# Reading a nanobody interface, mutant by mutant

The binder covers a largely helical surface of an MmcQ/YjbR family DNA-binding protein from Actinomycetes, where acidic side chains mingle with nonpolar and basic ones. The binder is a nanobody, which presents three loops called CDR1, CDR2 and CDR3.

Target sequence: MRFRVGRLVYAAFYQDDTIMGFGFPREERAALVASEPEKFLMPRPSDMRYRWVCVRLDALDVEELRELLVDAWRMCVPKKVAAAYEG

Starting binder: QVQLQESGGGLVQAGGSLRLSCAASERRFSRHAMGWFRQGPGKEREFAAAITAFVGNTYYADSVKGRFTISRDNDKNTVYLQMNSLKPDDTAVYYCAALTPSLDDDGDLFGLVRYWGQGTQVTVSS

Predicted complex (target, then binder):
């Protein structure tokens, strides 16, 4: 399953919905993973070229899942649209 | 939810210095890029400075570049703005902001803000 804005994928689910990939800056992702290695994962090799990082869904509550998805979505939309949508 | 509390504002003579602090209440602060915005009398709120979450890349408005320095201490969940060589035109309410992790520059960092602080007044006298 993939979450999209137009042709841009901002989140996807892997391994029978146990791992979620989401949009995240390439230069920041290694440090994110290092900060919580039981929770965040580097992408699979074929995805390393994208602005992408992964998380174990069982390590998230609903609030944090929502924040990650919103941040990933905001990377894909014009800022005017994002500001209006979040209210 | 991130709650942001600014401190360090006040009255200072032109040419002086101030350091603003912004404490975040939320442990997820370390994932957010952080920024400072300001609103002068009769003006719209404008970007001043930003810093990325982990790498620590910094960005400045032209009007403050070379005079202001943004920094962060993730162990203390705190962001700082060191303001040197202050001018009367720097008089403003200064707002701390938590931004999205990506600071892709399309000319409007205002749209990246997720959470705003309450603001602290800085007044620079002639």
């Amino acid at each position: 399953m993939r979450f999209r804005v137009g042709r841009l994928v901002y989140a996807a689910f892997y391994q029978d919905d146990t791992i979620m990939g989401f949009g995240f800056p390439r230069e920041e992702r290694a440090a994110l993973v290092a900060s919580e290695p039981e929770k965040f994962l580097m992408p699979r090799p074929s995805d390393m070229r994208y602005r992408w990082v992964c998380v174990r869904l069982d390590a998230l509550d609903v609030e944090e899942l929502r924040e990650l998805l919103v941040d990933a979505w905001r990377m894909c939309v014009p800022k005017k649209v994002a500001a209006a949508y979040e209210g | 939810q991130v709650q942001l509390q600014e401190s360090g504002g006040g009255l200072v003579q032109a040419g002086g210095s101030l350091r603003l602090s912004c404490a975040a209440s939320e442990r997820r602060f370390s994932r957010h890029a952080m920024g400072w915005f300001r609103q002068g009398p009769g003006k719209e709120r404008e970007f001043a400075a930003a810093i990325t979450a982990f790498v620590g890349n910094t960005y400045y408005a032209d009007s403050v570049k070379g005079r202001f320095t943004i920094s962060r201490d993730n162990d203390k969940n705190t962001v700082y703005l060191q303001m040197n060589s202050l001018k009367p035109d720097d008089t403003a309410v200064y707002y701390c902001a938590a931004l999205t992790p990506s600071l892709d520059d399309d000319g409007d960092l205002f749209g990246l803000v997720r959470y705003w602080g309450q603001g602290t007044q800085v007044t620079v006298s002639s």

All structures and binding changes here come from a computational model that judges predicted interfaces, not from measurement. Each mutant is built on the template, the best design so far, and compared with it. Mutations are always in the binder, and the residues they contact belong to the target. Numbering runs sequentially along each chain, without an antibody scheme.

## Phe54Tyr, Val55Arg, Asp106Tyr

In CDR2, Phe54 rests on target Glu28, Ala31 and Leu32, and Val55 on Glu28. Both make backbone hydrogen bonds to Glu28. Asp106 in CDR3 has no steady partner. Can these mutations be regarded as beneficial?

Prediction: No, they are strongly detrimental. No reliable pose emerges, so the cause cannot be traced.

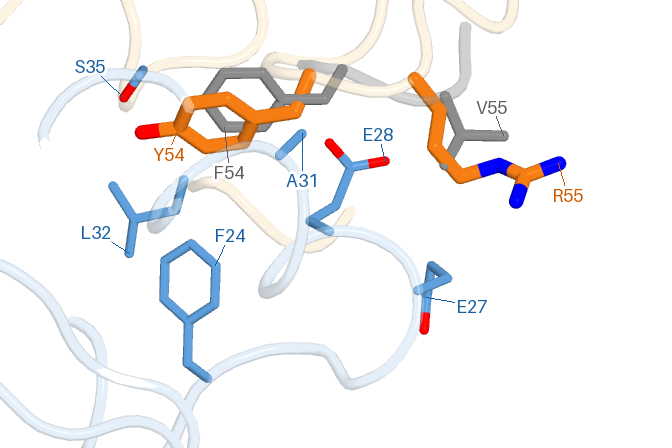
Phe54Tyr and Val55Arg near target Glu28, Ala31 and Leu32, with old side chains gray, new ones orange and target residues blue. Dashes in these pictures mark polar contacts in a single prediction; the discussion ignores those that don't recur across predictions.

## Phe54Tyr, Val55Gly, Leu112Gly

The same CDR2 pair changes, along with CDR3's Leu112, which leans on target Lys79. Does this mutant lose or gain affinity relative to the template?

Prediction: It loses a great deal. The pose is again uncertain, though two glycines plausibly remove packing and loosen the loops.

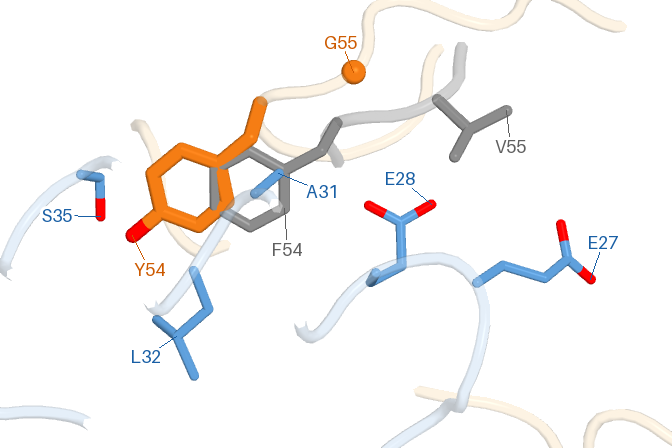
Phe54Tyr and Val55Gly near target Glu28, Ala31 and Leu32.

## Ala33Ser, Phe54Tyr, Thr100Ser, Asp106Tyr

Ala33 in CDR1 and Asp106 lack steady contacts. Phe54 covers target Ala31 and Leu32, and CDR3's Thr100 lies against Arg74. Is affinity gained or lost?

Prediction: It is lost. Tyr54 keeps the old contacts, but Ser100 only grazes Arg74, and binder Ala53 gives up its backbone bond to Glu28. Thinner packing may contribute.

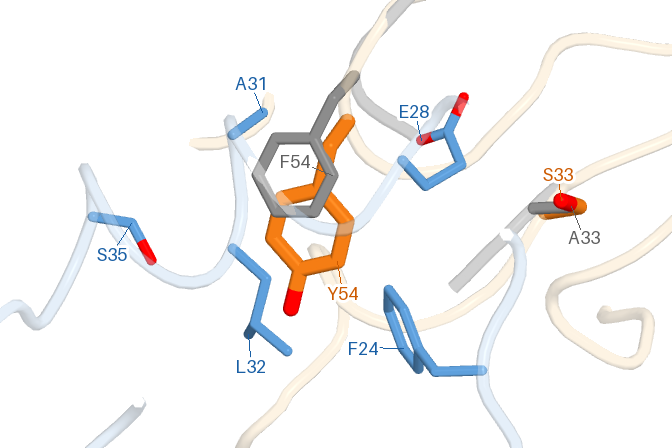
Phe54Tyr and Ala33Ser with target Phe24, Glu28 and Leu32.

## Thr100Val, Ser102Arg, Asp106Glu

Within CDR3, Thr100 touches target Arg74, Ser102 touches Met75, and Asp106 is free. Do these mutations impair binding?

Prediction: Yes, binding is impaired. No pose is dependable, but Arg102 could put positive charge uncomfortably near target Arg74.

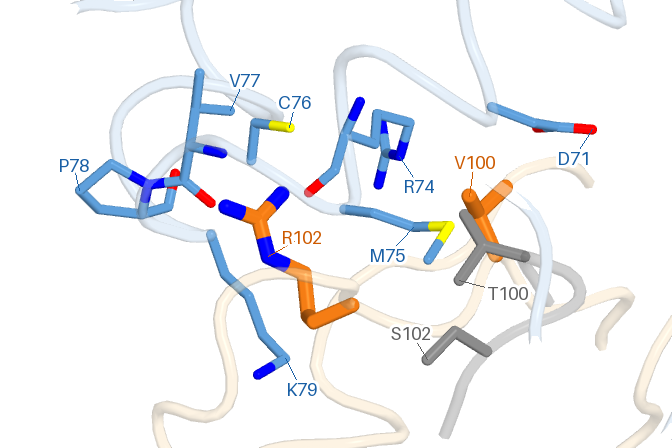
Ser102Arg and Thr100Val, laid onto the template's pose, near target Arg74 and Met75.

## Thr52Asp, Asp104Leu, Asp106Glu, Leu112Arg

CDR2's Thr52 brushes target Glu28, CDR3's Asp104 forms a salt bridge with Arg51, and Leu112 meets Lys79. Asp106 has no partner. Is this set beneficial?

Prediction: No, it is very detrimental. The model finds no convincing pose. Chemistry suggests why: one salt bridge is removed, and like charges are placed near Glu28 and Lys79.

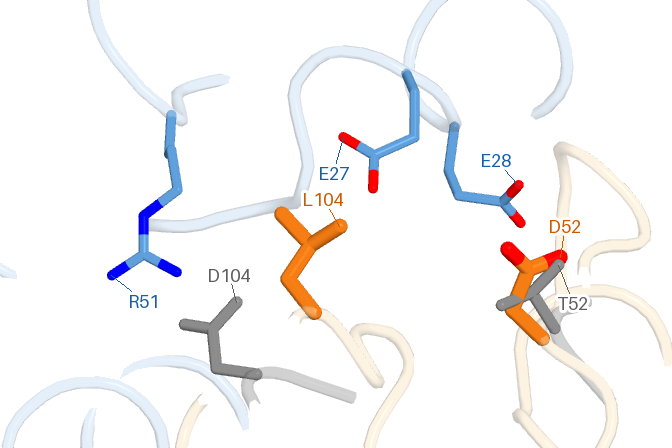
Asp104Leu and Thr52Asp, laid onto the template's pose, near target Glu27, Glu28 and Arg51.

## Phe54Leu, Thr100Tyr, Ser102His, Gly111Thr

Phe54 sits on target Glu28, Ala31 and Leu32, Thr100 on Arg74, and Ser102 on Met75. CDR3's Gly111 bonds to Arg74 through the backbone. Would you expect a loss or a gain against the template?

Prediction: It gains affinity, and all four mutations enter the template. The pose shifts. Leu54 still covers Ala31 and Leu32, Tyr100 both packs against and hydrogen-bonds to Arg74, and His102 does likewise with Glu27. Thr111 loses the backbone bond and skims Lys79. Rings that combine packing with polar bonds may suit this charged surface, although no mutation is tested alone.

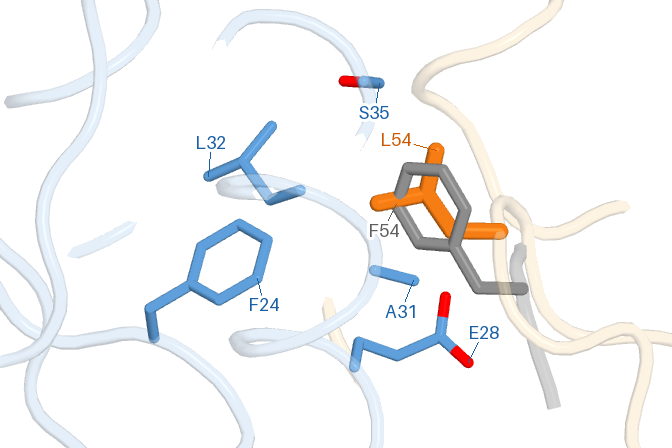
Phe54Leu beside target Glu28, Ala31 and Leu32.

## Leu54Ile, Asn57Tyr, Asp104Gly

Leu54 covers target Ala31 and Leu32, CDR2's Asn57 grazes Glu27, and Asp104 pairs with Arg51. Does affinity rise or fall?

Prediction: It falls sharply. Ile54 adds contact with Phe24 and Tyr57 rests on Glu27, but Gly104 holds nothing, and binder Leu112 leaves Ala82 and Ala83. The missing salt bridge may outweigh the new packing.

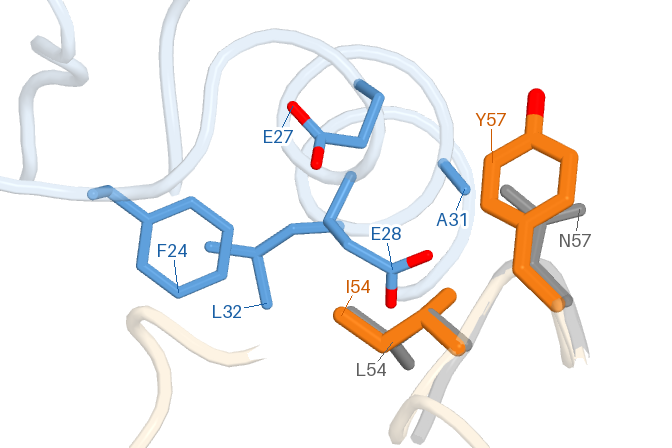
Leu54Ile and Asn57Tyr near target Phe24, Glu27 and Leu32.

## Arg31Asn, Ala53Tyr, Asn57Arg, Pro101Trp

CDR1's Arg31 pairs with target Glu64 and touches Phe40. Ala53 bonds to Glu28 through the backbone, Asn57 brushes Glu27, and CDR3's Pro101 nestles against Pro25, Asp71 and Met75. Does binding suffer?

Prediction: Yes, severely. No trustworthy pose results. Large rings may not fit where alanine and proline sit.

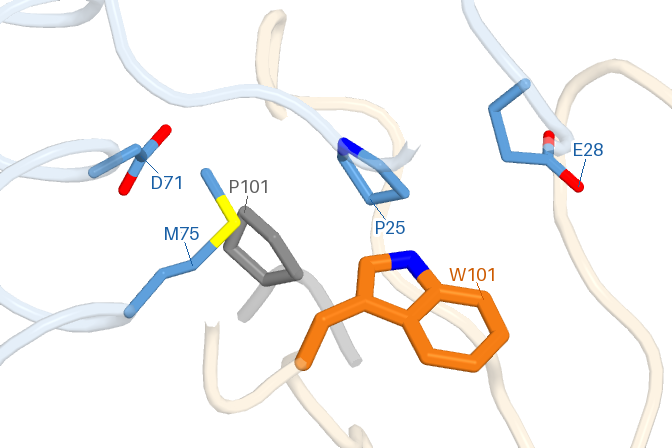
Pro101Trp among target Pro25, Asp71 and Met75.

## His32Arg, Leu54Phe, His102Tyr

CDR1's His32 hydrogen-bonds to target Glu67, Leu54 lies on Ala31 and Leu32, and His102 bonds to Glu27. Do these mutations help engage the target?

Prediction: No, they hurt badly. Arg32 pairs with Asp71 and Phe54 reaches Ser35, but Tyr102 trades Glu27 for packing on Pro25. Binder Asp104 also releases Arg51, so disturbed CDR3 contacts are a possible cause.

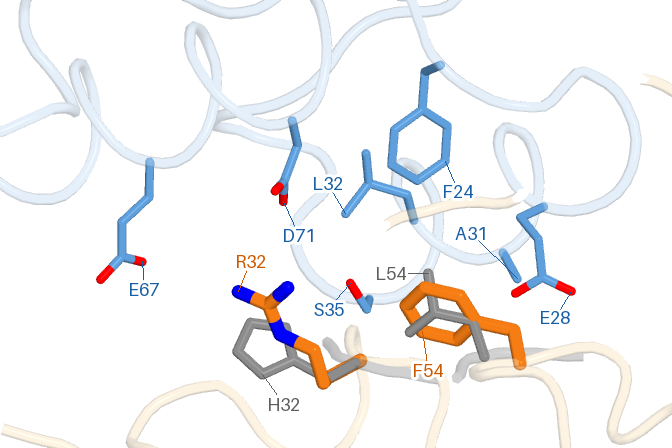
Leu54Phe and His32Arg with target Leu32, Ser35, Glu67 and Asp71.

## Leu54Phe, Tyr100Ser, His102Asn

Leu54 contacts target Ala31 and Leu32, while Tyr100 holds Arg74 and His102 holds Glu27. Does this mutant bind more weakly or more tightly than the template?

Prediction: More weakly. Phe54 adds packing on Glu28, Ser100 bonds to Asp71 instead of Arg74, and Asn102 moves to Met75. The bridge from binder Asp104 to Arg51 disappears. Small polar groups may be poor substitutes for the two rings.

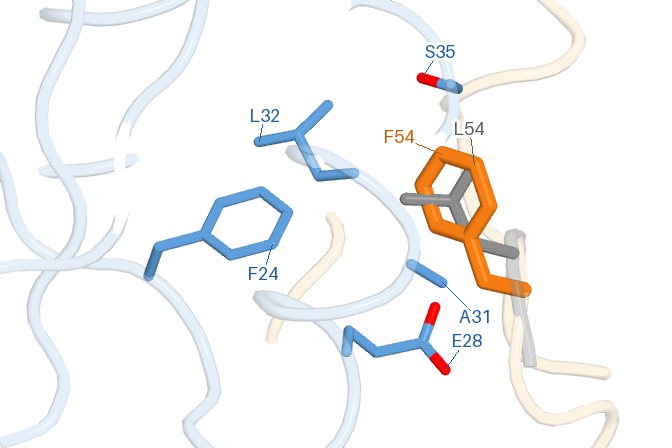
Leu54Phe near target Glu28, Ala31 and Leu32.

## Arg27Phe, Arg31Lys, Arg114His

CDR1's Arg27 and Arg31 form salt bridges with target Glu63 and Glu64, respectively, and CDR3's Arg114 forms one with Asp71. Is affinity gained or lost?

Prediction: Much is lost. The pose is unresolved, but less positive charge facing these acids is a reasonable suspect.

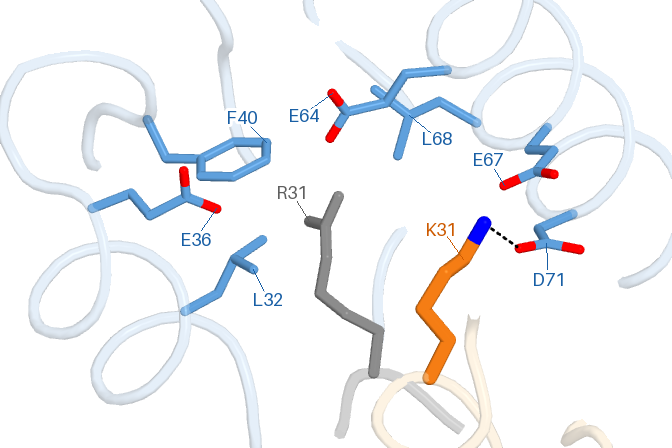
Arg31Lys near target Glu36, Phe40 and Glu64.

## Tyr100Trp, His102Tyr, Leu112Met

Tyr100 engages target Arg74, His102 engages Glu27, and Leu112 lies on Ala82 and Ala83. Do these mutations impair binding?

Prediction: Yes, heavily. Trp100 spreads over Val70, Asp71 and Arg74 and bonds to Glu86. Tyr102 rests on Met75, and Met112 barely reaches Arg74. Binder Pro101 lifts off Pro25 and Met75, suggesting that the added bulk displaces a neighbor.

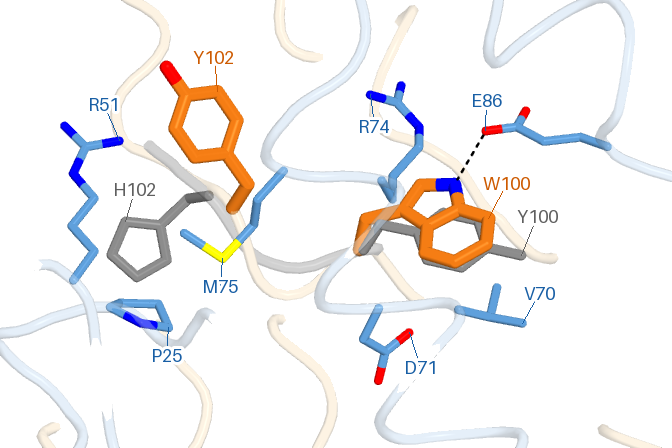
Tyr100Trp and His102Tyr with target Asp71, Arg74, Met75 and Glu86.

## Ala53Ile, Asn57Gly, Tyr59Phe

In CDR2, Ala53 makes a backbone bond to target Glu28, while Asn57 and Tyr59 only skim Glu27. Can this trio be regarded as beneficial?

Prediction: No, it is strongly detrimental. No pose is reliable, and the modest original contacts do not explain the loss.

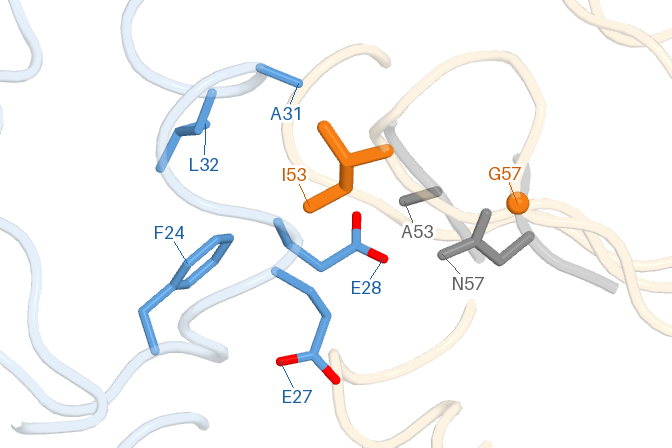
Ala53Ile and Asn57Gly near target Glu27 and Glu28.

## Arg31Ser, Thr52Ile, Tyr100Phe, Asp104Gly

Arg31 pairs with target Glu64 and Asp104 with Arg51. Thr52 hydrogen-bonds to Glu28 and Tyr100 to Arg74. Does the mutant lose or gain affinity against the template?

Prediction: It loses a great deal. The model cannot place it with confidence. Each mutation removes a bonding group, and the costs may add up.

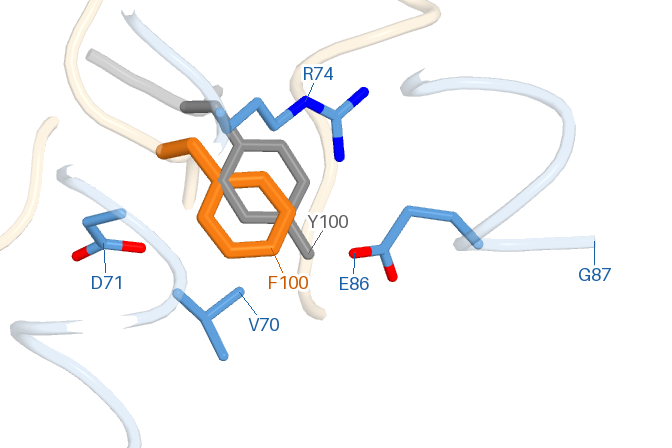
Tyr100Phe near target Asp71, Arg74 and Glu86.

## His32Lys, Ala53Pro, Asp106Glu

His32 hydrogen-bonds to target Glu67, Ala53 bonds to Glu28 through the backbone, and Asp106 remains unpaired. Does affinity rise or fall?

Prediction: It rises, and the template takes all three mutations. Lys32 forms a salt bridge with Glu67. Pro53 exchanges the backbone bond for packing on Glu28, and Glu106 has no steady contact. The new charge pair or a stiffer CDR2 could be responsible.

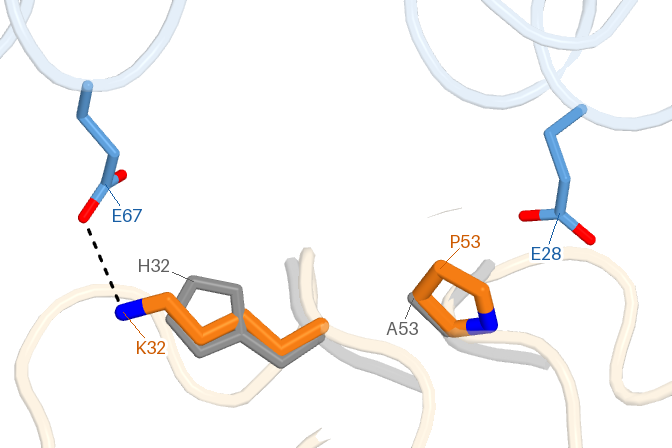
His32Lys and Ala53Pro with target Glu67 and Glu28.

## Pro53Ala, Val55Gly, Leu103Phe

Pro53 and Val55 press on target Glu28, with Val55 also making a backbone bond. CDR3's Leu103 touches Arg51 and Met75. Is binding impaired?

Prediction: Yes, greatly. Ala53 hardly touches Glu28, Gly55 lets go entirely, and Phe103 keeps only Arg51. A weakened hold on Glu28 probably contributes.

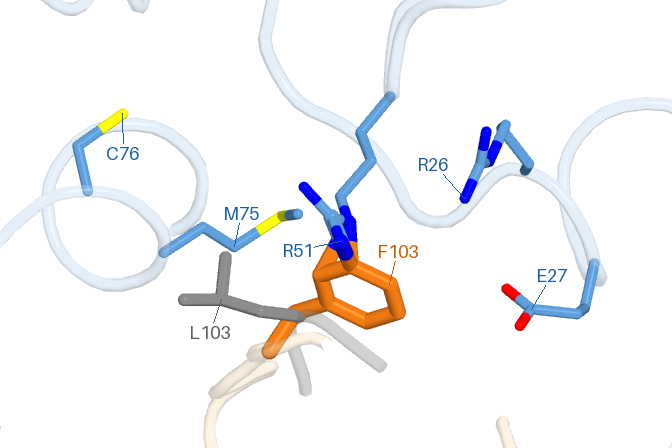
Leu103Phe near target Arg51 and Met75.

## Leu54Met, Leu103Glu, Leu112Trp

Leu54 covers target Ala31 and Leu32, Leu103 meets Arg51 and Met75, and Leu112 meets Lys79 and Ala82. Is replacing these leucines beneficial?

Prediction: No, it is very detrimental. With no dependable pose, it is unclear which packing site rejects the change.

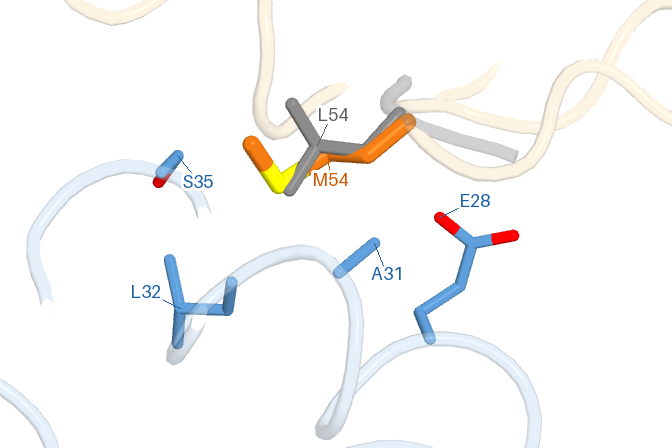
Leu54Met beside target Ala31, Leu32 and Ser35.

## Arg31Thr, Val55Ile, Gly107Asp

Arg31 touches target Leu32 and pairs with Glu36 and Glu64, but lies near the like-charged Lys39. Val55 holds Glu28, and CDR3's Gly107 has no steady contact. Would you expect a loss or a gain against the template?

Prediction: It gains affinity and becomes the template. The pose shifts, and Thr31 settles against Phe24, Leu32 and Leu68. Binder Arg28 takes over the bridge to Glu36, and binder Arg27 pairs with Asp61. Ile55 retains Glu28, while Asp107 stays free. Threonine's methyl group may suit this nonpolar patch, which would fit the earlier predicted losses in mutants carrying Asn, Lys or Ser here.

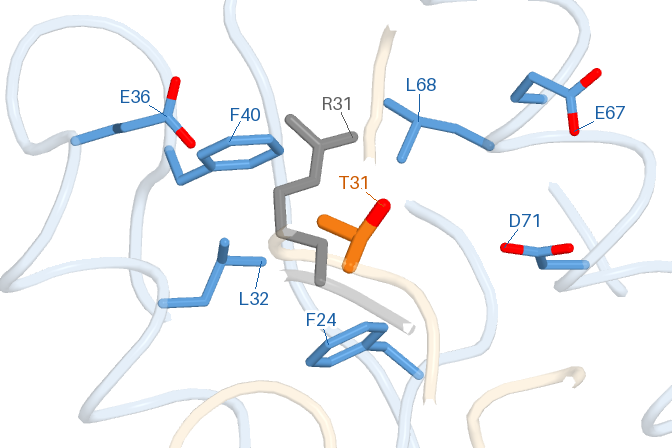
Arg31Thr among target Phe24, Leu32 and Leu68.

## Lys32Arg, Tyr100Ser, His102Thr

Lys32 bridges target Glu67 and Asp71. Tyr100 now spans Val70, Asp71 and Arg74 and bonds to Glu86, while His102 rests on Arg74 and Met75. Is affinity gained or lost?

Prediction: Much is lost. Arg32 keeps both salt bridges, but Ser100 and Thr102 only graze the target. Losing the rings' packing is the likeliest reason.

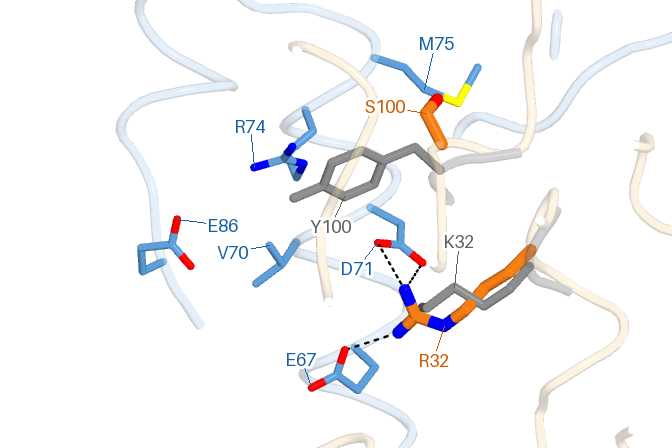
Tyr100Ser and Lys32Arg with target Glu67, Asp71, Arg74 and Glu86.

## What the target asks of a binder

The best design carries Arg31Thr, His32Lys, Ala53Pro, Phe54Leu, Val55Ile, Thr100Tyr, Ser102His, Asp106Glu, Gly107Asp and Gly111Thr. It is predicted to bind far better than the starting nanobody, with a confidently modelled interface.

Final binder: QVQLQESGGGLVQAGGSLRLSCAASERRFSTKAMGWFRQGPGKEREFAAAITPLIGNTYYADSVKGRFTISRDNDKNTVYLQMNSLKPDDTAVYYCAALYPHLDDEDDLFTLVRYWGQGTQVTVSS

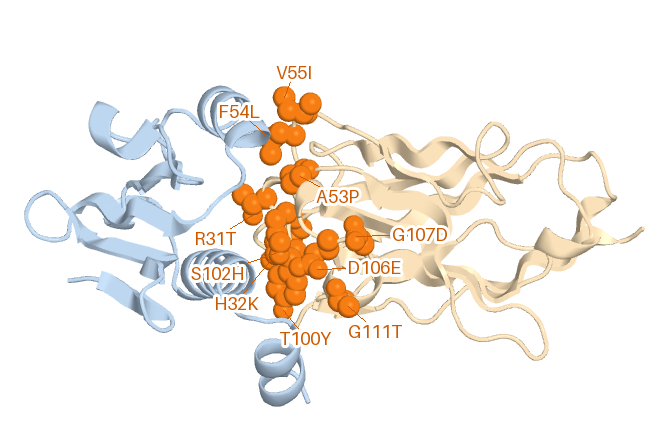
The final complex, with the target pale blue, the binder pale orange and side chains that differ from the start as orange spheres.

Because mutations always come in groups, preferences at single positions are inferences. The predictions favor positive side chains at binder positions 27, 28, 32 and 114, facing target Asp61, Glu36, Glu64, Glu67 and Asp71. Among them, a compact Thr31 fits against target Phe24, Leu32 and Leu68.

In CDR2, they favor Thr52, Pro53, Leu54 and Ile55 wrapped around target Glu28, with the leucine covering Ala31 and Leu32.

In CDR3, they favor Tyr100, Pro101 and His102 across the surface around target Asp71, Arg74 and Met75, followed by acidic residues. In the final model, binder Asp105 has replaced Asp104 as the partner of Arg51, and Glu106 pairs with Lys79.

The predictions argue against glycine at binder position 55, small side chains at 100 and 102, and stripping charge from the loops. Extra bulk is no remedy either: mutants introducing tryptophan at 100, 101 or 112 are all predicted to bind far worse.